# Substitutions in a minibinder against a pyridoxamine 5'-phosphate oxidase domain protein

The target is a pyridoxamine 5'-phosphate oxidase N-terminal domain-containing protein from Pseudomonadota.

Target sequence: MVSTNTVFDAFIQTHRWAVLTHLKRGGAPASSMVAYAVEGNSIVVSTPGKTFKRRAMERDPRVNLCVINNREPFNFVSIEGTVTIETERLEDSTRRVFENIEAVGYAVPENLGQWLKASDRVILRIAPKHFHGVIRSV

Starting binder: SPLDGLTEEEFAEAIEYMRAFLKEDFGVDVDPDASDEEVIAIFRRHAEKHLDGYFSFPQYLQEFVEEFLDAYAEQ

Nothing here was measured: all structures and effects on binding are computational predictions.

## Trial 1: G53E

Binder loop residue G53, which has no steady target contact, becomes glutamate. Predicted affinity falls. The variant cannot be placed reliably, so contacts offer no explanation, but the loop may need glycine's small size or backbone freedom.

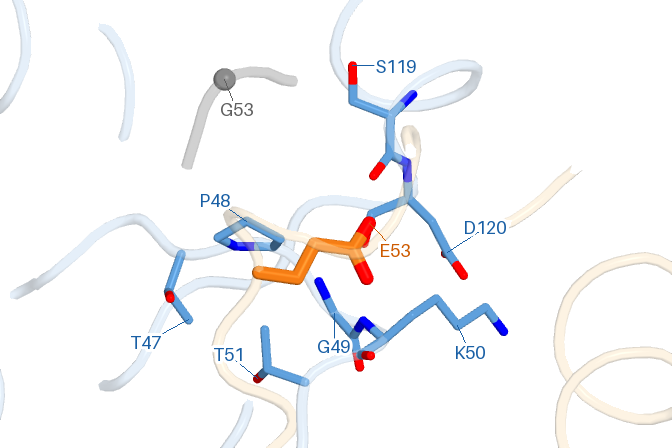
G53E laid onto the earlier pose, with the old residue gray, the new one orange, and target T47, P48, G49, K50, T51, S119 and D120 blue. The close-ups each come from a single predicted structure, whose polar contacts are dashed; the text goes by what most predictions agree on, which may be fewer bonds.

## Trial 2: F64I

Isoleucine replaces F64, which rests against target F52 from binder helix 3. The substitution is predicted to be damaging. No dependable pose emerges, though a shorter, branched side chain plausibly covers the target's ring less well.

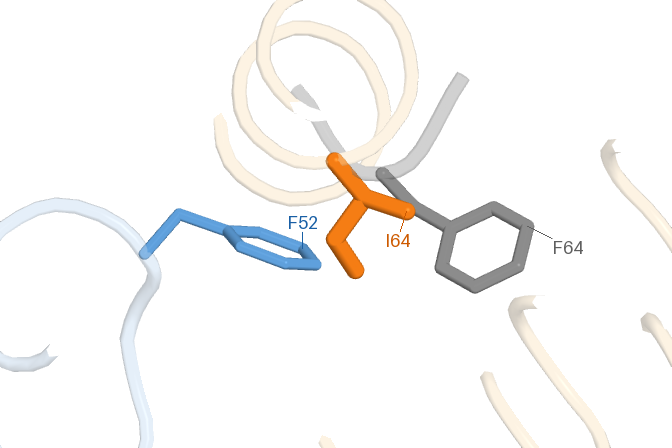
F64I with target F52.

## Trial 3: D25E

In binder helix 1, D25 makes a backbone hydrogen bond to target K50 and a salt bridge with target R55. Lengthening it to glutamate improves predicted binding, and the substitution is carried forward. E25 keeps these interactions, lies against R55 and adds a salt bridge with target R54. The extra methylene probably brings the carboxylate within reach of both arginines.

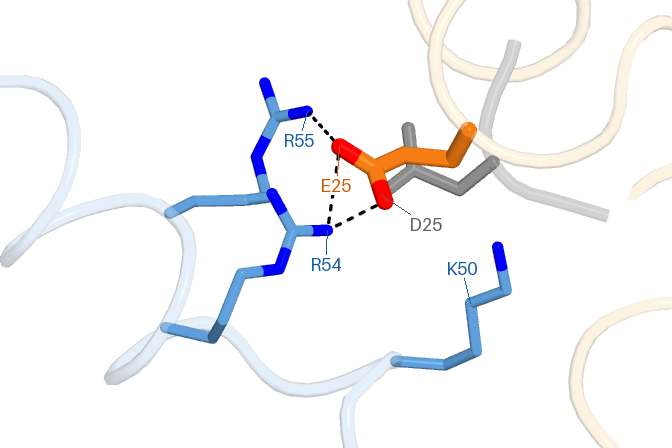
D25E with target K50, R54 and R55.

## Trial 4: E74Q

E74, touching target R25 from the end of binder helix 3, becomes glutamine. Predicted affinity falls sharply. The variant's placement is uncertain, but since glutamine is similar in size, the likely cost is the loss of negative charge beside the arginine.

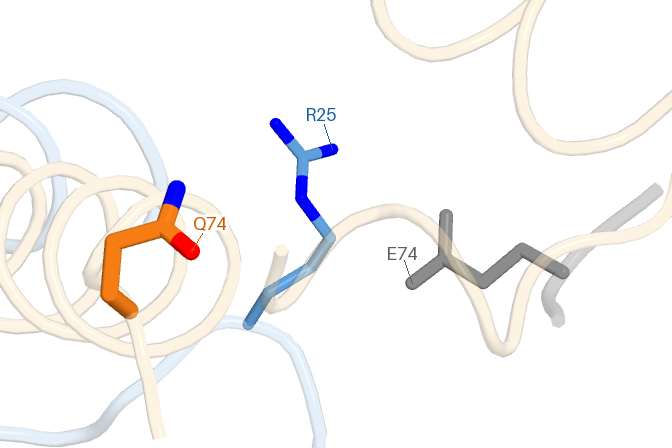
E74Q laid onto the earlier pose, with target R25.

## Trial 5: F57Y

Tyrosine adds a hydroxyl to F57, a residue of binder helix 3 without steady target contact. The change is expected to help and joins D25E in the best design so far. Y57 makes no lasting contact either, and a hydrogen bond from binder Y17 to target R25 disappears, so the contacts do not explain the gain.

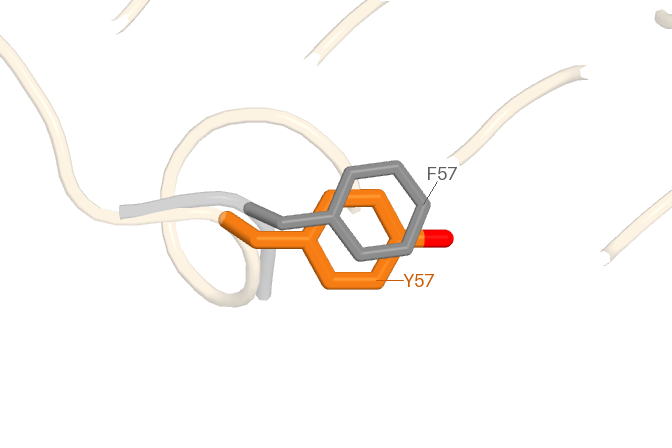
F57Y, with no target residue close enough to draw.

## Trial 6: E25Q

Glutamine replaces binder E25, which pairs with target R54 and R55 and makes a backbone hydrogen bond to target K50. Predicted binding is greatly reduced. Q25 keeps the backbone bond, touches K50 and R55 and hydrogen-bonds to R55, but the salt bridges vanish, as does a hydrogen bond between binder H50 and target D120. Glutamate's length apparently needs to come with its charge.

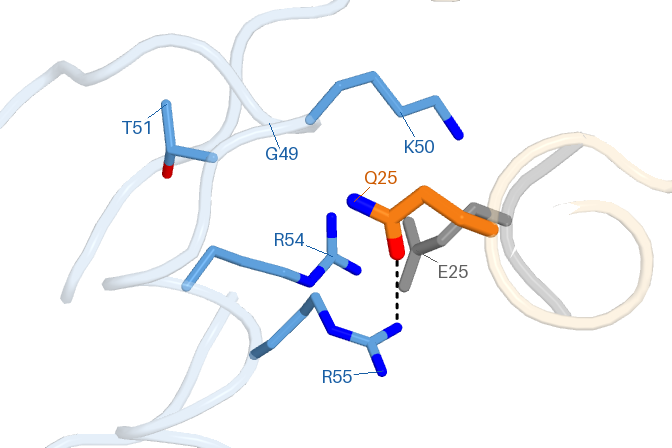
E25Q with target G49, K50, T51, R54 and R55.

## Trial 7: F21L

F21 in binder helix 1, which sits against target F52 and R55, becomes leucine. The substitution is predicted to be tolerated, with about the same result, and is not kept. L21 touches the same residues, suggesting that a hydrophobic side chain can serve here without being aromatic.

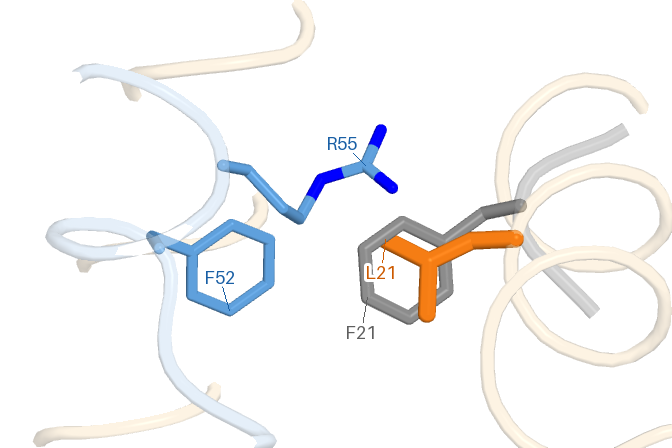
F21L with target F52 and R55.

## Trial 8: D70F

Phenylalanine replaces D70, which lies against target R25 from binder helix 3. This is expected to hurt binding. F70 touches target R25 and G26, and binder E66 and E67 gain salt bridges with target K24 and R25, respectively. However, binder A71 and E74 no longer nestle against R25. The ring may displace the arginine from the helix end, at a cost the new contacts do not repay.

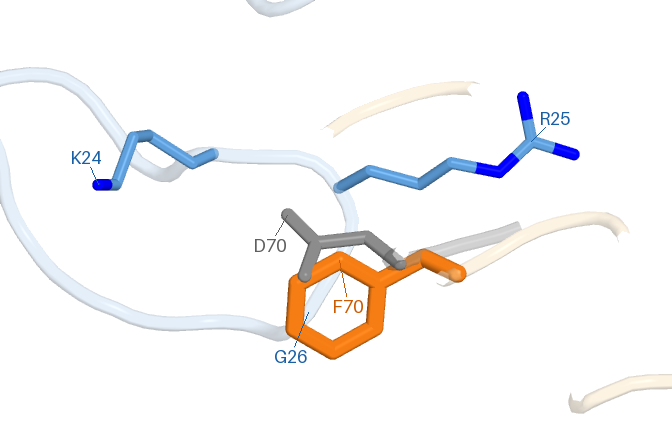
D70F with target K24, R25 and G26.

## Trial 9: E74R

In the best design so far, binder E74 both touches target R25 and forms a salt bridge with it. Reversing its charge with arginine is predicted to be very harmful. R74 still touches R25 and hydrogen-bonds to its backbone, but the salt bridge is gone. Together with E74Q, this suggests that the position needs an acid.

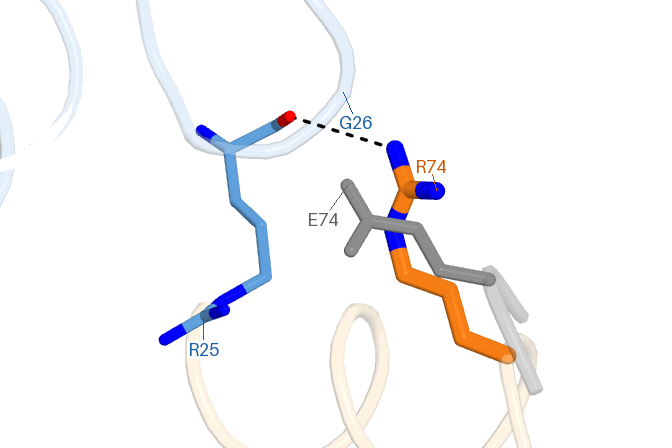
E74R with target R25 and G26.

## Trial 10: E66D

E66 in binder helix 3 has no persistent target contact and is shortened to aspartate. Predicted affinity falls steeply. There is no trustworthy pose to interpret, although aspartate's poorer helix propensity could unsettle the helix that faces target F52 and R25.

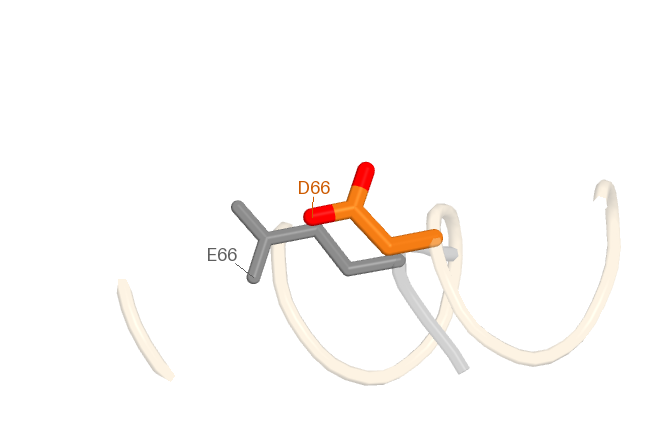
E66D, with no target residue close enough to draw.

## Trial 11: H50D

Aspartate replaces binder loop residue H50, which leans on target K50 and hydrogen-bonds to target D120. The substitution is predicted to be severely damaging. D50 still touches K50 but puts a negative charge near D120, and binder E25 loses its backbone hydrogen bond to K50. Repulsion between the acids probably outweighs any attraction to the lysine.

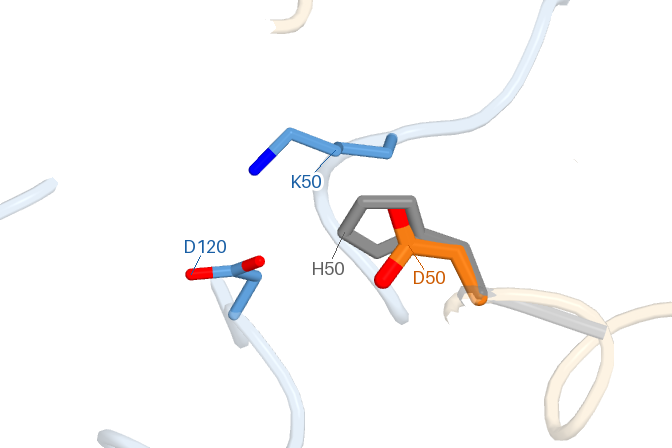
H50D with target K50 and D120.

## Trial 12: F21W

Binder F21, in contact with target F52 and R55, is enlarged to tryptophan. Predicted binding is strongly reduced. W21 keeps those neighbours and reaches target T51, while binder E67 exchanges its salt bridge with target R55 for one with target R25. Since leucine is tolerated, the larger ring may crowd the site and disturb nearby charge pairs.

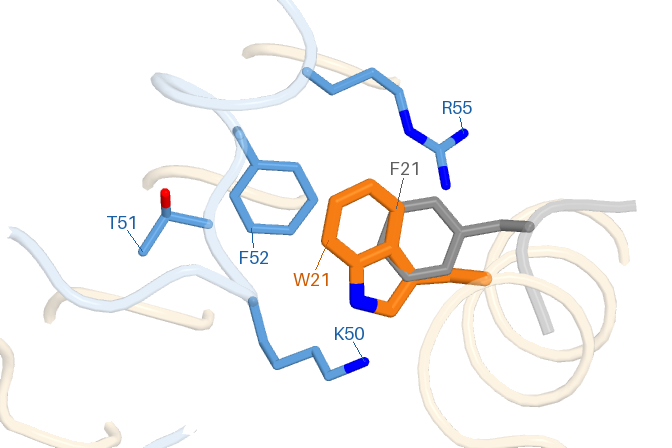
F21W with target K50, T51, F52 and R55.

## Trial 13: L22I

L22 in binder helix 1 makes no steady target contact and becomes its isomer, isoleucine. Predicted affinity rises, and the substitution is kept alongside D25E+F57Y. I22 also lacks a lasting target partner, but binder loop residue Y54 now touches target T51 and hydrogen-bonds to the backbone of target F52. Altered packing within the binder may seat this loop better.

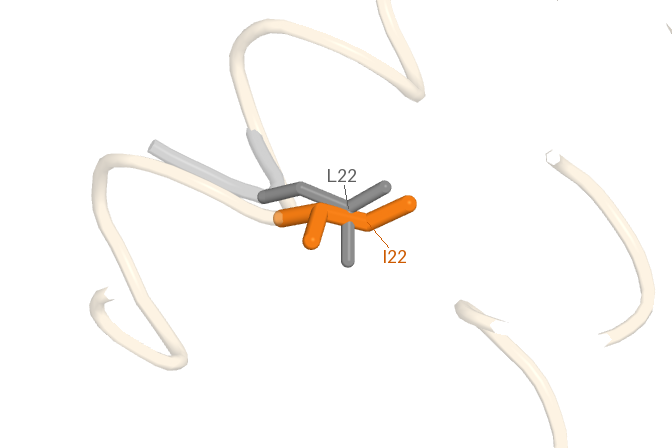
L22I, with no target residue close enough to draw.

## Trial 14: G53E

Binder G53, still without steady target contact, is changed to glutamate in the L22I+D25E+F57Y background. The substitution is expected to hurt badly. E53 finds no stable partner, and binder Y60 gains a hydrogen bond to the backbone of target K50. These contacts do not account for the loss, which again may reflect a loop shape that depends on glycine.

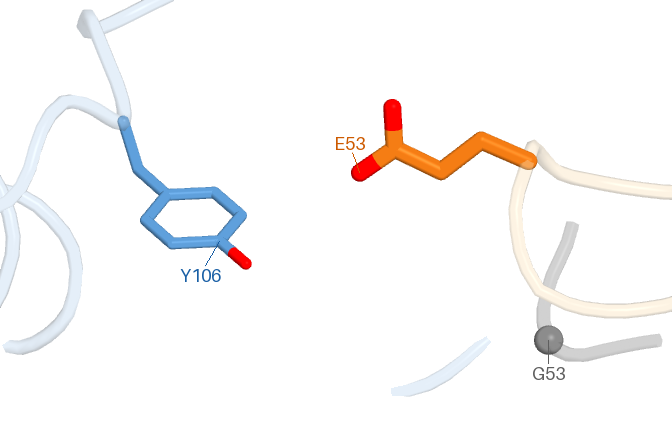
G53E, with the old binder laid onto the new pose and target Y106 drawn.

## Trial 15: E66D

Aspartate again replaces binder E66, which still lacks a steady target partner now that I22 is present. Predicted binding is greatly reduced. As before, the complex cannot be modelled with confidence, and a weakened helix remains only a possible cause.

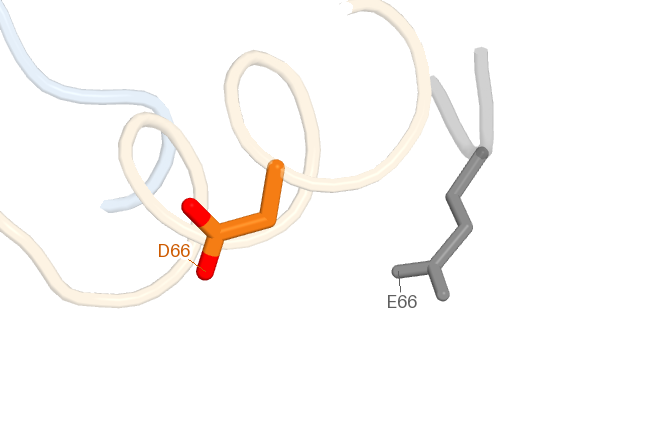
E66D laid onto the earlier pose, with no target residue close enough to draw.

## Trial 16: D52E

Binder loop residue D52 rests on target P48 and forms a salt bridge with target R121. When it is lengthened to glutamate, predicted affinity falls sharply. E52 trades these contacts for a hydrogen bond to target S119, and binder Y54 loses its hold on target T51 and the F52 backbone. Binder Y60 gains a hydrogen bond to the backbone of target K50, and binder E67 now touches target R55. The longer acid probably fits poorly and shifts the loop.

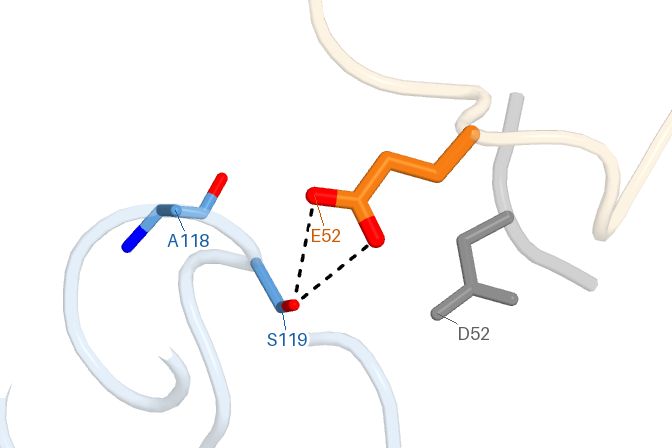
D52E, with the old binder laid onto the new pose and target A118 and S119 drawn.

## Final design: L22I+D25E+F57Y

The best design overall carries L22I+D25E+F57Y. Its predicted binding is greatly improved over the start, and its interface is modelled with confidence.

Final binder: SPLDGLTEEEFAEAIEYMRAFIKEEFGVDVDPDASDEEVIAIFRRHAEKHLDGYFSYPQYLQEFVEEFLDAYAEQ

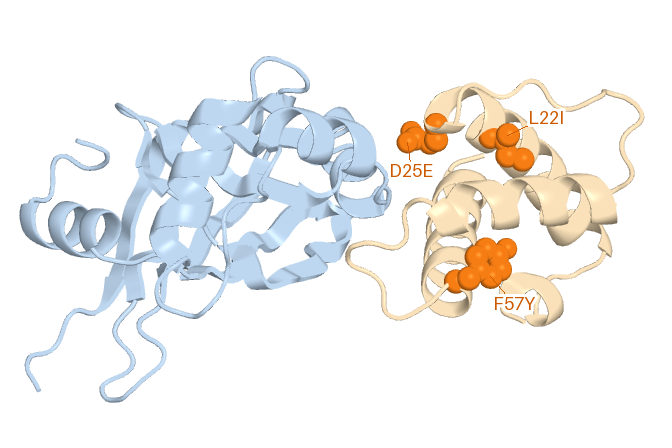
The final complex, with the target pale blue, the binder pale orange and the side chains that differ from the start as orange spheres.

## What the predictions favor

The predictions favor a binder that surrounds target F52 and offers acids to the nearby arginines. Binder F21, Y54, Y60, E63, F64 and E67 enclose that ring. Position 64 prefers phenylalanine to isoleucine, while position 21 accepts phenylalanine or leucine but fares poorly with tryptophan.

Acid length matters as well as charge. Glutamate suits binder position 25, reaching target R54 and R55, whereas aspartate suits binder position 52, beside target P48 and R121. Binder E24 and E67 also pair with R55. Target R25 is best met by binder E74, supported by D70 and A71, and binder H50 supplies a hydrogen bond to target D120. Away from direct contact, the favored binder residues are I22, G53, Y57 and E66.

The predictions argue against removing the negative charge at binder positions 25 and 74, placing an acid beside target D120, or adding bulk at binder positions 21 and 70, even when that bulk creates new contacts.